Researcher: The surface this binder covers is a mostly helical patch, hydrophobic in the middle and charged at the edges, on a four helix bundle protein from Paracoccaceae.

The target sequence, possibly one domain of that protein, is: MLDLKSQLSQLKRPKLLVRAASLGQKDYRRKVHLNRVLGGNVPAKASAILIQLCDLENHQNSLRKTRDAAYSAARHVEILIALIAESQRFANHSG

The starting minibinder, 94 residues long, is: SRRRRRRAIRAGKRRGKKFLKKLKRKLKKAKSEEEKKHIINYDTATFSAALRDGLGLTDEELKKLLIELAKKLDNPVERRFLREFIRENFGPID

How do they meet?

Modeller: Every structure and every effect on binding here comes from computation, not experiment. The binder's second helix makes most of the contacts. Its His38 hydrogen-bonds to target Asp27, Tyr42 lies across the hydrophobic middle, and Asp53 meets target Arg64. From the binder's fourth helix, Glu88 forms a salt bridge with target Arg19 and Phe90 rests on target Leu16. Each candidate is built on, and compared with, the best design so far, the template.

Researcher: Does binding rise after the binder substitution H38N?

Modeller: No, it is predicted to fall sharply. His38 lies against target Lys26 and bonds to Asp27, whereas the asparagine candidate cannot be placed reliably. The shorter amide probably cannot replace both the ring's packing and its hydrogen bond.

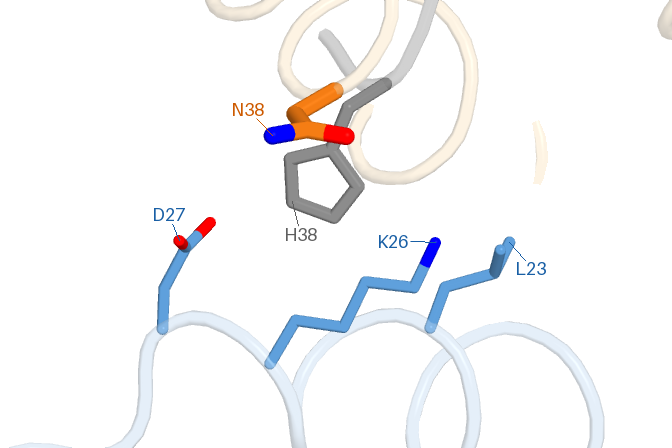
H38N beside target Leu23, Lys26 and Asp27, with the old side chain gray, the new one orange and target residues blue. The close-ups each come from a single predicted structure, whose polar contacts are dashed; the text follows the consensus of the predictions, so the two can differ.

Researcher: Does D53E undermine what the template already does well?

Modeller: No, it builds on it, with a large predicted gain, and becomes the template. Aspartate only leans on target Arg64. Glutamate forms a salt bridge with it and also meets target Pro14 and Tyr71. The charge is unchanged, so the extra reach is the likely benefit.

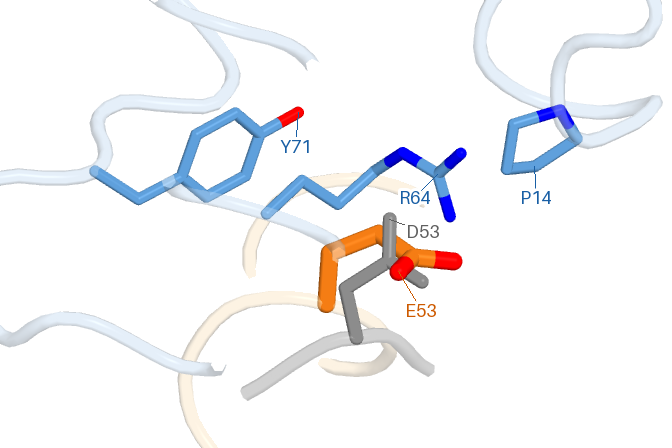
D53E with target Pro14, Arg64 and Tyr71.

Researcher: Does F90Y favour or disfavour binding?

Modeller: It disfavours predicted binding and is dropped. Phenylalanine sits against target Leu16, which tyrosine only grazes. The added hydroxyl may be awkward beside that nonpolar side chain.

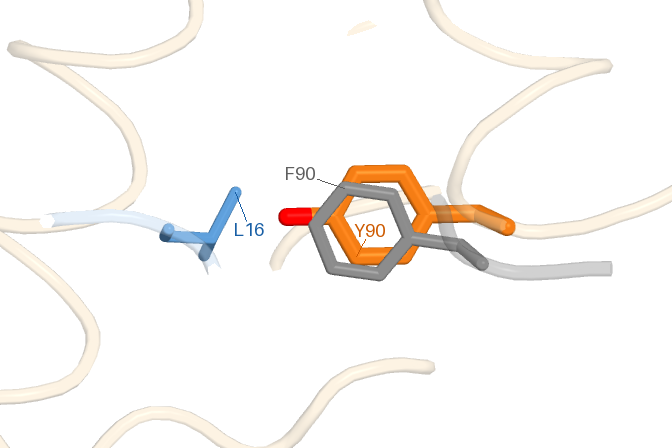
F90Y beside target Leu16.

Researcher: Is binding higher after Y42F+A50V?

Modeller: No, the prediction stays about flat, so the template stands. Phe42 keeps most of tyrosine's contacts but loses target Val77, while Val50, two turns along, settles onto target Ala73. Binder Arg52 and Glu53 also gain target Leu16 and Leu17, respectively. Gains and losses may cancel, or neither substitution may matter much.

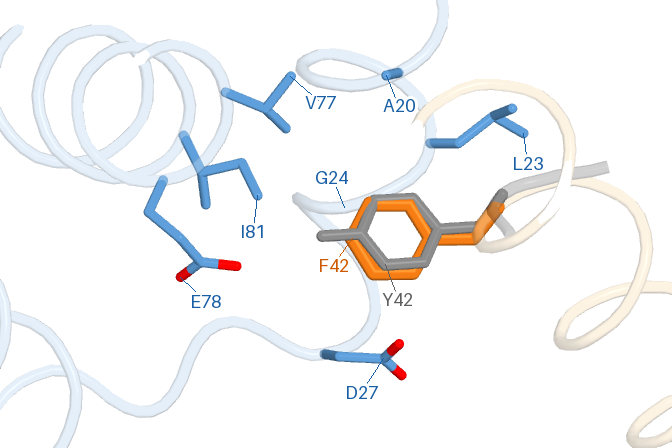
Y42F among target Ala20, Leu23, Gly24, Val77 and Ile81.

Researcher: Does E34D+L62F undercut the template?

Modeller: Yes, predicted binding is far weaker. Neither acid at binder position 34, in the second helix, holds a steady contact, and position 62, in the third, loses only a faint touch on target Leu16. The contacts do not explain so large a drop.

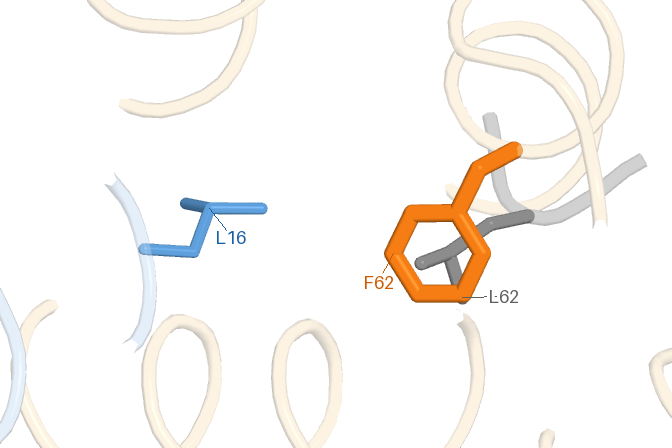
L62F with target Leu16.

Researcher: Is T46I+A49Q favourable or unfavourable?

Modeller: It is predicted to be favourable, and both substitutions join the template. In the second helix, Thr46 only brushes target Ala20 and Val77, whereas Ile46 covers Ala73, Ala74 and Val77. Gln49 keeps alanine's contact with target Leu17 and trades Leu16 for Pro14 and Ala73. Binder His38 gains target Leu23, and binder Asn89 takes over from Ser48 and Phe90 on target Leu16. The larger side chains plausibly fill this nonpolar surface better, though neither can be credited alone.

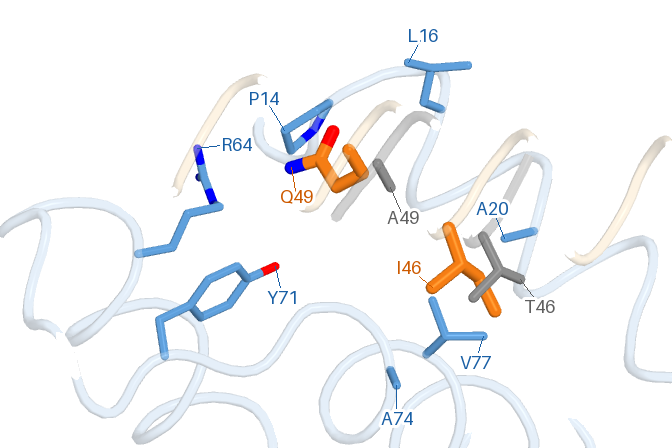
T46I+A49Q with target Pro14, Leu16, Ala20, Ala74 and Val77.

Researcher: Does binding go up with H38E+N41F?

Modeller: No, computed binding falls. Glu38 makes a salt bridge with target Lys26 but gives up histidine's contact with Leu23 and its bond to Asp27. One turn along, Phe41 only skims the target, as asparagine does, and binder Ala45 loses target Ala20. The new charge pair apparently does not repay those losses.

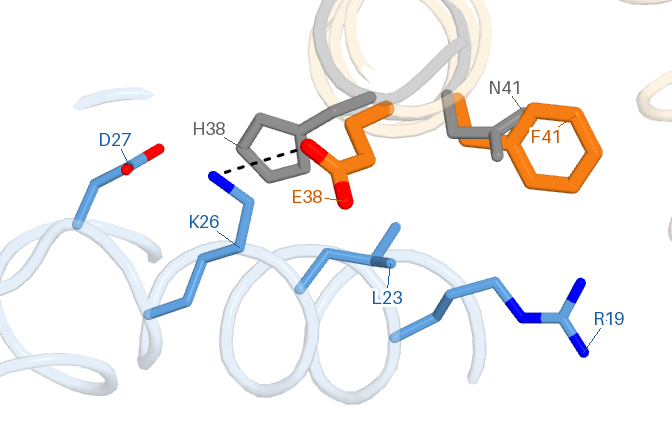
H38E+N41F beside target Arg19, Leu23, Lys26 and Asp27.

Researcher: Does E34A+E53F weaken the template's hold?

Modeller: Yes, the modelled hold is weaker. Ala34 loses a marginal contact with target Lys26. Phe53 keeps target Arg64 and Tyr71 and adds Pro14. Both substitutions remove an acid near a positive target residue, which may cost more than the ring adds.

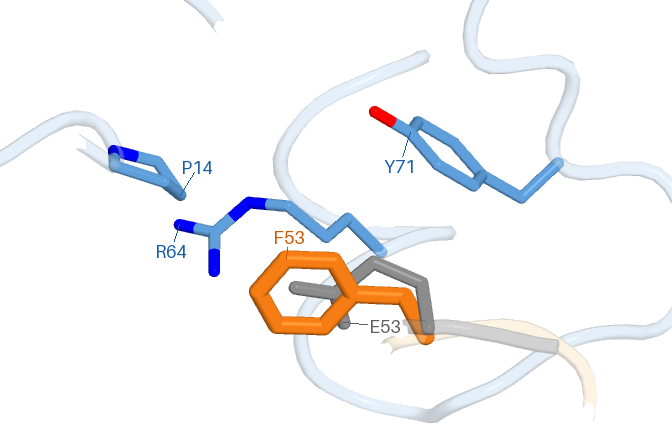
E53F with target Pro14, Arg64 and Tyr71.

Researcher: Does E53D+F85M help or hinder binding?

Modeller: It is predicted to do neither, so the template stays. Either acid at binder position 53 lies against target Arg64 and Tyr71, and position 85, in the fourth helix, remains peripheral. Binder Tyr42 loses target Leu23, and Gln49 loses target Ala73. Glu53 shows no salt bridge in this template, which may be why its length now seems to matter less.

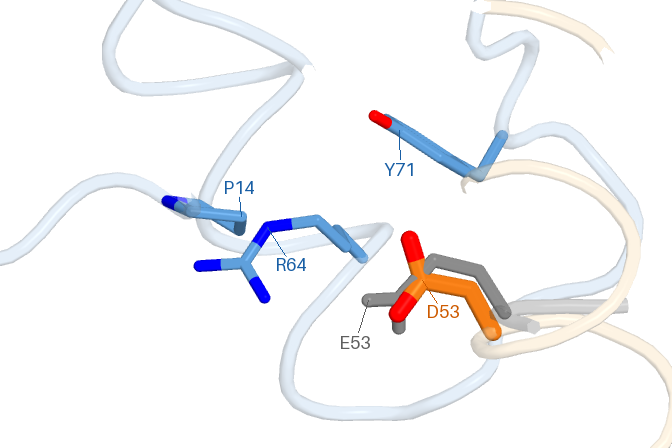
E53D beside target Pro14, Arg64 and Tyr71.

Researcher: Does binding rise after Y42I+I46F?

Modeller: No, it is expected to fall steeply. Tyr42 spans target Ala20, Leu23, Gly24, Val77 and Ile81, with Ile46 covering the adjoining patch, but this candidate finds no dependable placement. Both new residues are hydrophobic, which suggests that shape matters here as well.

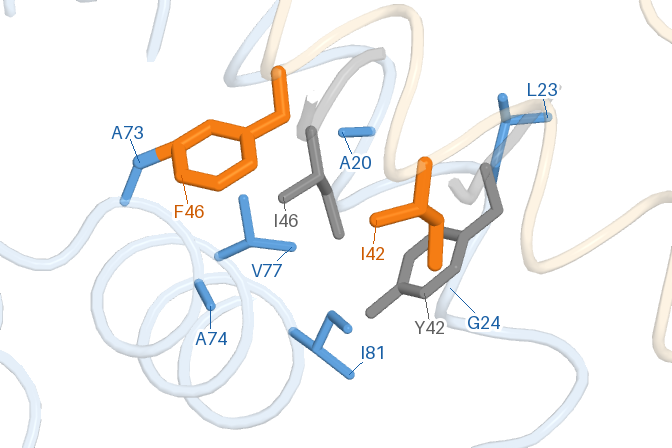
Y42I+I46F among target Ala20, Leu23, Ala73, Ala74, Val77 and Ile81.

Researcher: Does H38V+A45Y+G54D+N89Y undermine the template?

Modeller: Yes, severely in the prediction, and no trustworthy bound arrangement emerges. Valine cannot make His38's bond to target Asp27, and the tyrosines may crowd target Ala20 and Leu16, where binder Ala45 and Asn89 sit. Gly54 has no steady contact to lose. The cause could lie with any of the four.

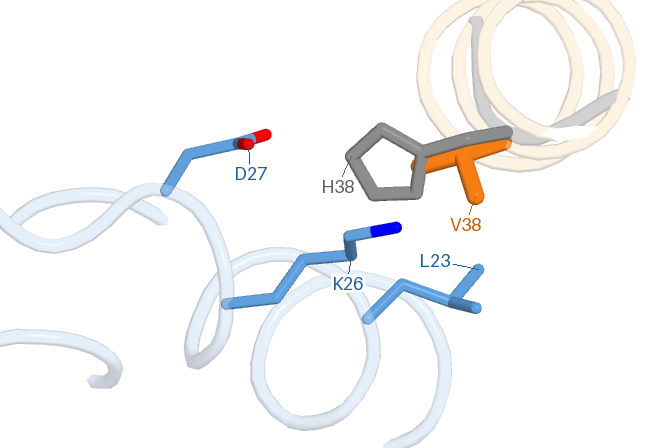
H38V, laid onto the template's pose, with target Leu23, Lys26 and Asp27.

Researcher: Does S48V+R52E+G54E+F90L favour or disfavour binding?

Modeller: It disfavours modelled binding. In the second helix, Val48 firms up a contact with target Leu16, and Glu54 hydrogen-bonds to the backbone of target Ala73. Binder positions 52 and 90 lose their light touches on the target. These contacts do not readily account for the decline.

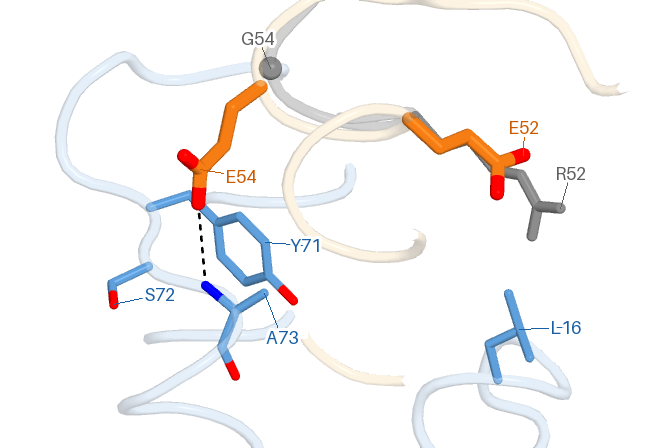
R52E+G54E with target Leu16, Tyr71, Ser72 and Ala73.

Researcher: Is binding stronger after I46S+E53K?

Modeller: No, it is predicted to be much weaker, with the binder's position left uncertain. Serine removes most of the nonpolar bulk covering target Ala73, Ala74 and Val77, while lysine brings a positive charge to the site facing target Arg64. Either could be responsible.

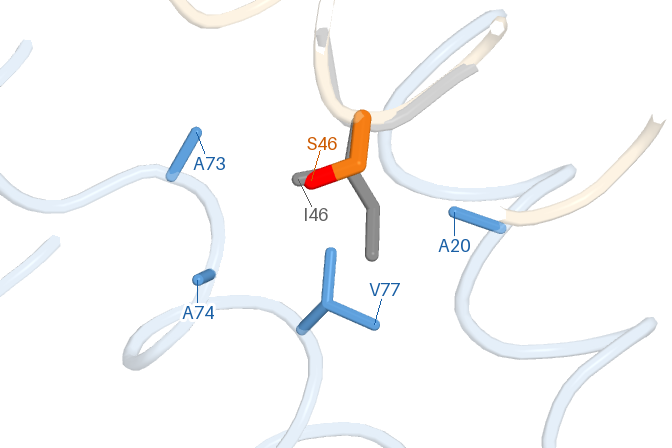
I46S, laid onto the template's pose, with target Ala20, Ala73, Ala74 and Val77.

Researcher: Does R15K+D43E+E53N+G54N erode what the template does well?

Modeller: No, it improves predicted binding, and all four enter the template. Asn53 stays against target Arg64 and Tyr71 and adds a hydrogen bond to the Arg64 backbone. Asn54 bonds to the backbone of target Tyr71, where glycine offers no lasting contact. Binder positions 15, in the first helix, and 43 have no steady contact before or after, and Ala45 loosens from target Ala20. Amides can both donate and accept hydrogen bonds, which suits exposed backbone, so the asparagines are the likeliest contributors, though neither is tested alone.

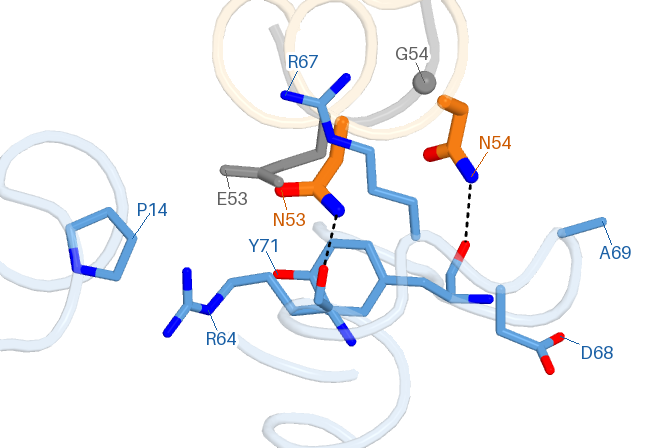
E53N+G54N with target Pro14, Arg64, Arg67, Asp68, Ala69 and Tyr71.

Researcher: Does H38E+Q49S work for or against binding?

Modeller: Against it, by the prediction, and the binder sits differently. Position 38 leaves target Leu23, Lys26 and Asp27 for Leu16. Position 49 leaves target Pro14, Leu17 and Ala73 for a hydrogen bond to Glu78. One or both original residues probably help keep the helix aligned.

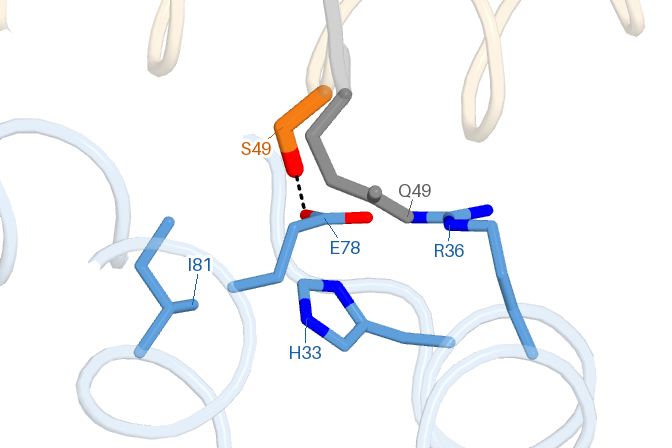
Q49S, with the old binder laid onto the new pose, near target His33, Arg36, Glu78 and Ile81.

Researcher: Does binding increase with I46L?

Modeller: No, computed binding drops a long way. Leucine still meets target Ala73, Ala74 and Val77, and binder Ala45 regains target Ala20. However, Tyr42 loses target Ile81, Gln49 loses target Ala73, and Asn54 loses its bond to target Tyr71. Leucine branches farther from the backbone than isoleucine, which may change how the whole helix seats.

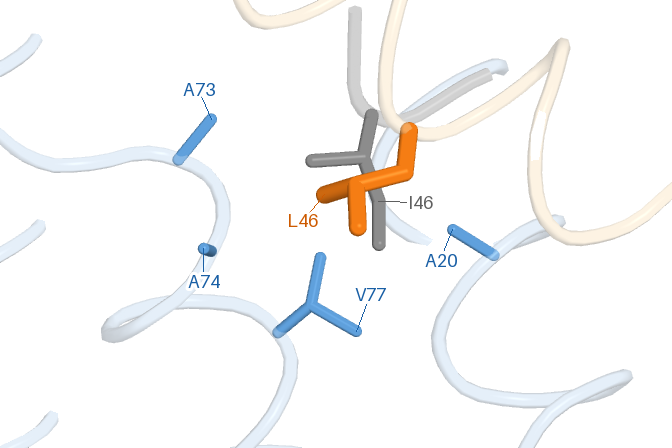
I46L with target Ala20, Ala73, Ala74 and Val77.

Researcher: Does A45E+R52K+N54S+G56L compromise the template?

Modeller: Yes, the predicted loss is large. Glu45 lies against target Leu16 and Ala20 and forms a salt bridge with Arg19, while binder Glu88 loses its own. Leu56, in a loop, reaches target Arg67, and Lys52 stays marginal. Binder Ser48 and Gln49 gain target Leu16, which Asn89 leaves to bond with target Arg19. Meanwhile Ser54 lacks the bond to target Tyr71, and Asn53 no longer rests against target Arg64. The new contacts seem to displace more valuable ones.

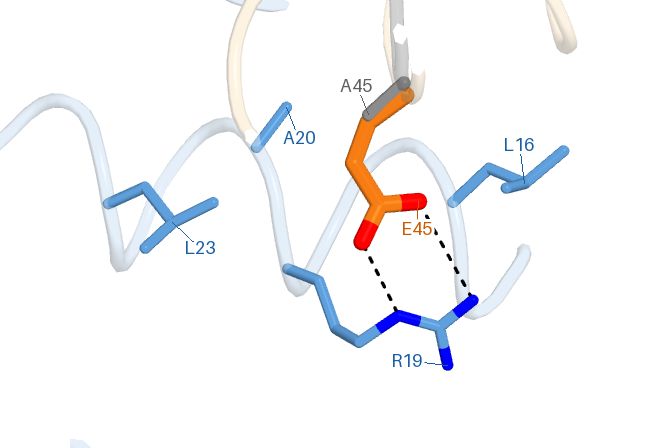
A45E with target Leu16, Arg19, Ala20 and Leu23.

Researcher: Does I46G+N53T+N54G+N89A favour or disfavour binding?

Modeller: It strongly disfavours predicted binding, leaving no credible placement. It removes Ile46's hydrophobic side chain, both amides that bond to the target backbone, and the Asn89 side chain that meets target Leu16. Two glycines may also loosen the second helix, but these effects cannot be separated.

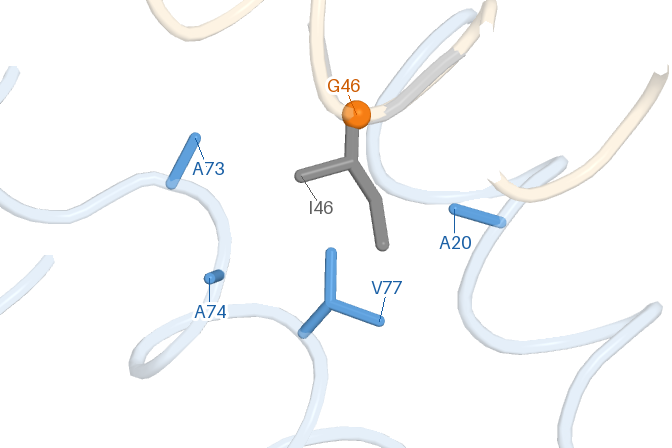
I46G, laid onto the template's pose, with target Ala20, Ala73, Ala74 and Val77.

Researcher: Does binding rise after H38D?

Modeller: No, the prediction falls sharply. Histidine touches target Leu23 and Lys26 and bonds to Asp27, whereas aspartate only grazes target Leu16 from a different binding position. Repulsion from Asp27 may contribute, but neutral asparagine also fares badly, so losing histidine's particular fit is the broader inference.

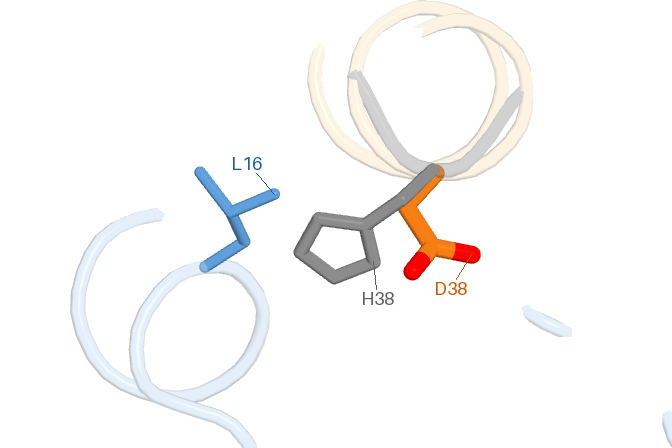
H38D, with the old binder laid onto the new pose, near target Leu16.

Researcher: Which design is best overall?

Modeller: The one carrying R15K+D43E+T46I+A49Q+D53N+G54N relative to the start. Its predicted binding is far better, and its interface is modelled with confidence.

Its sequence is: SRRRRRRAIRAGKRKGKKFLKKLKRKLKKAKSEEEKKHIINYETAIFSQALRNNLGLTDEELKKLLIELAKKLDNPVERRFLREFIRENFGPID

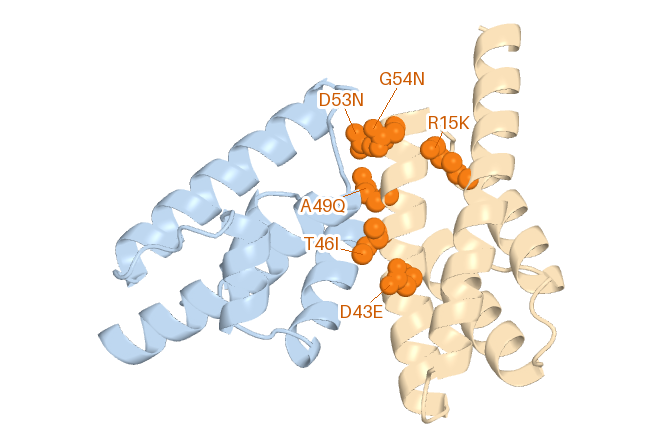
The whole final complex, with the target pale blue, the binder pale orange and side chains that differ from the start as orange spheres.

Researcher: What does this target want from a binder?

Modeller: The predictions favour one closely fitted helix, polar at both ends of its contact face and hydrophobic between. At one end they favour histidine at binder position 38, bonding to target Asp27. In the middle they favour an aromatic ring at 42, isoleucine at 46 over target Ala73, Ala74 and Val77, and, alongside it, glutamine at 49 reaching target Pro14 and Leu17. At the other end they favour polar partners for target Arg64 and Tyr71, with asparagines at 53 and 54 in the best design. The fourth helix adds Glu88 against target Arg19 and Asn89 against target Leu16.

They argue against replacing binder His38 or reshaping Ile46, even to leucine. Less certainly, since these substitutions come with others, they disfavour losing the ring at 42, placing lysine or phenylalanine at 53, and enlarging Ala45. Extra contacts at the rim bring no predicted benefit when the central helix loses its existing ones.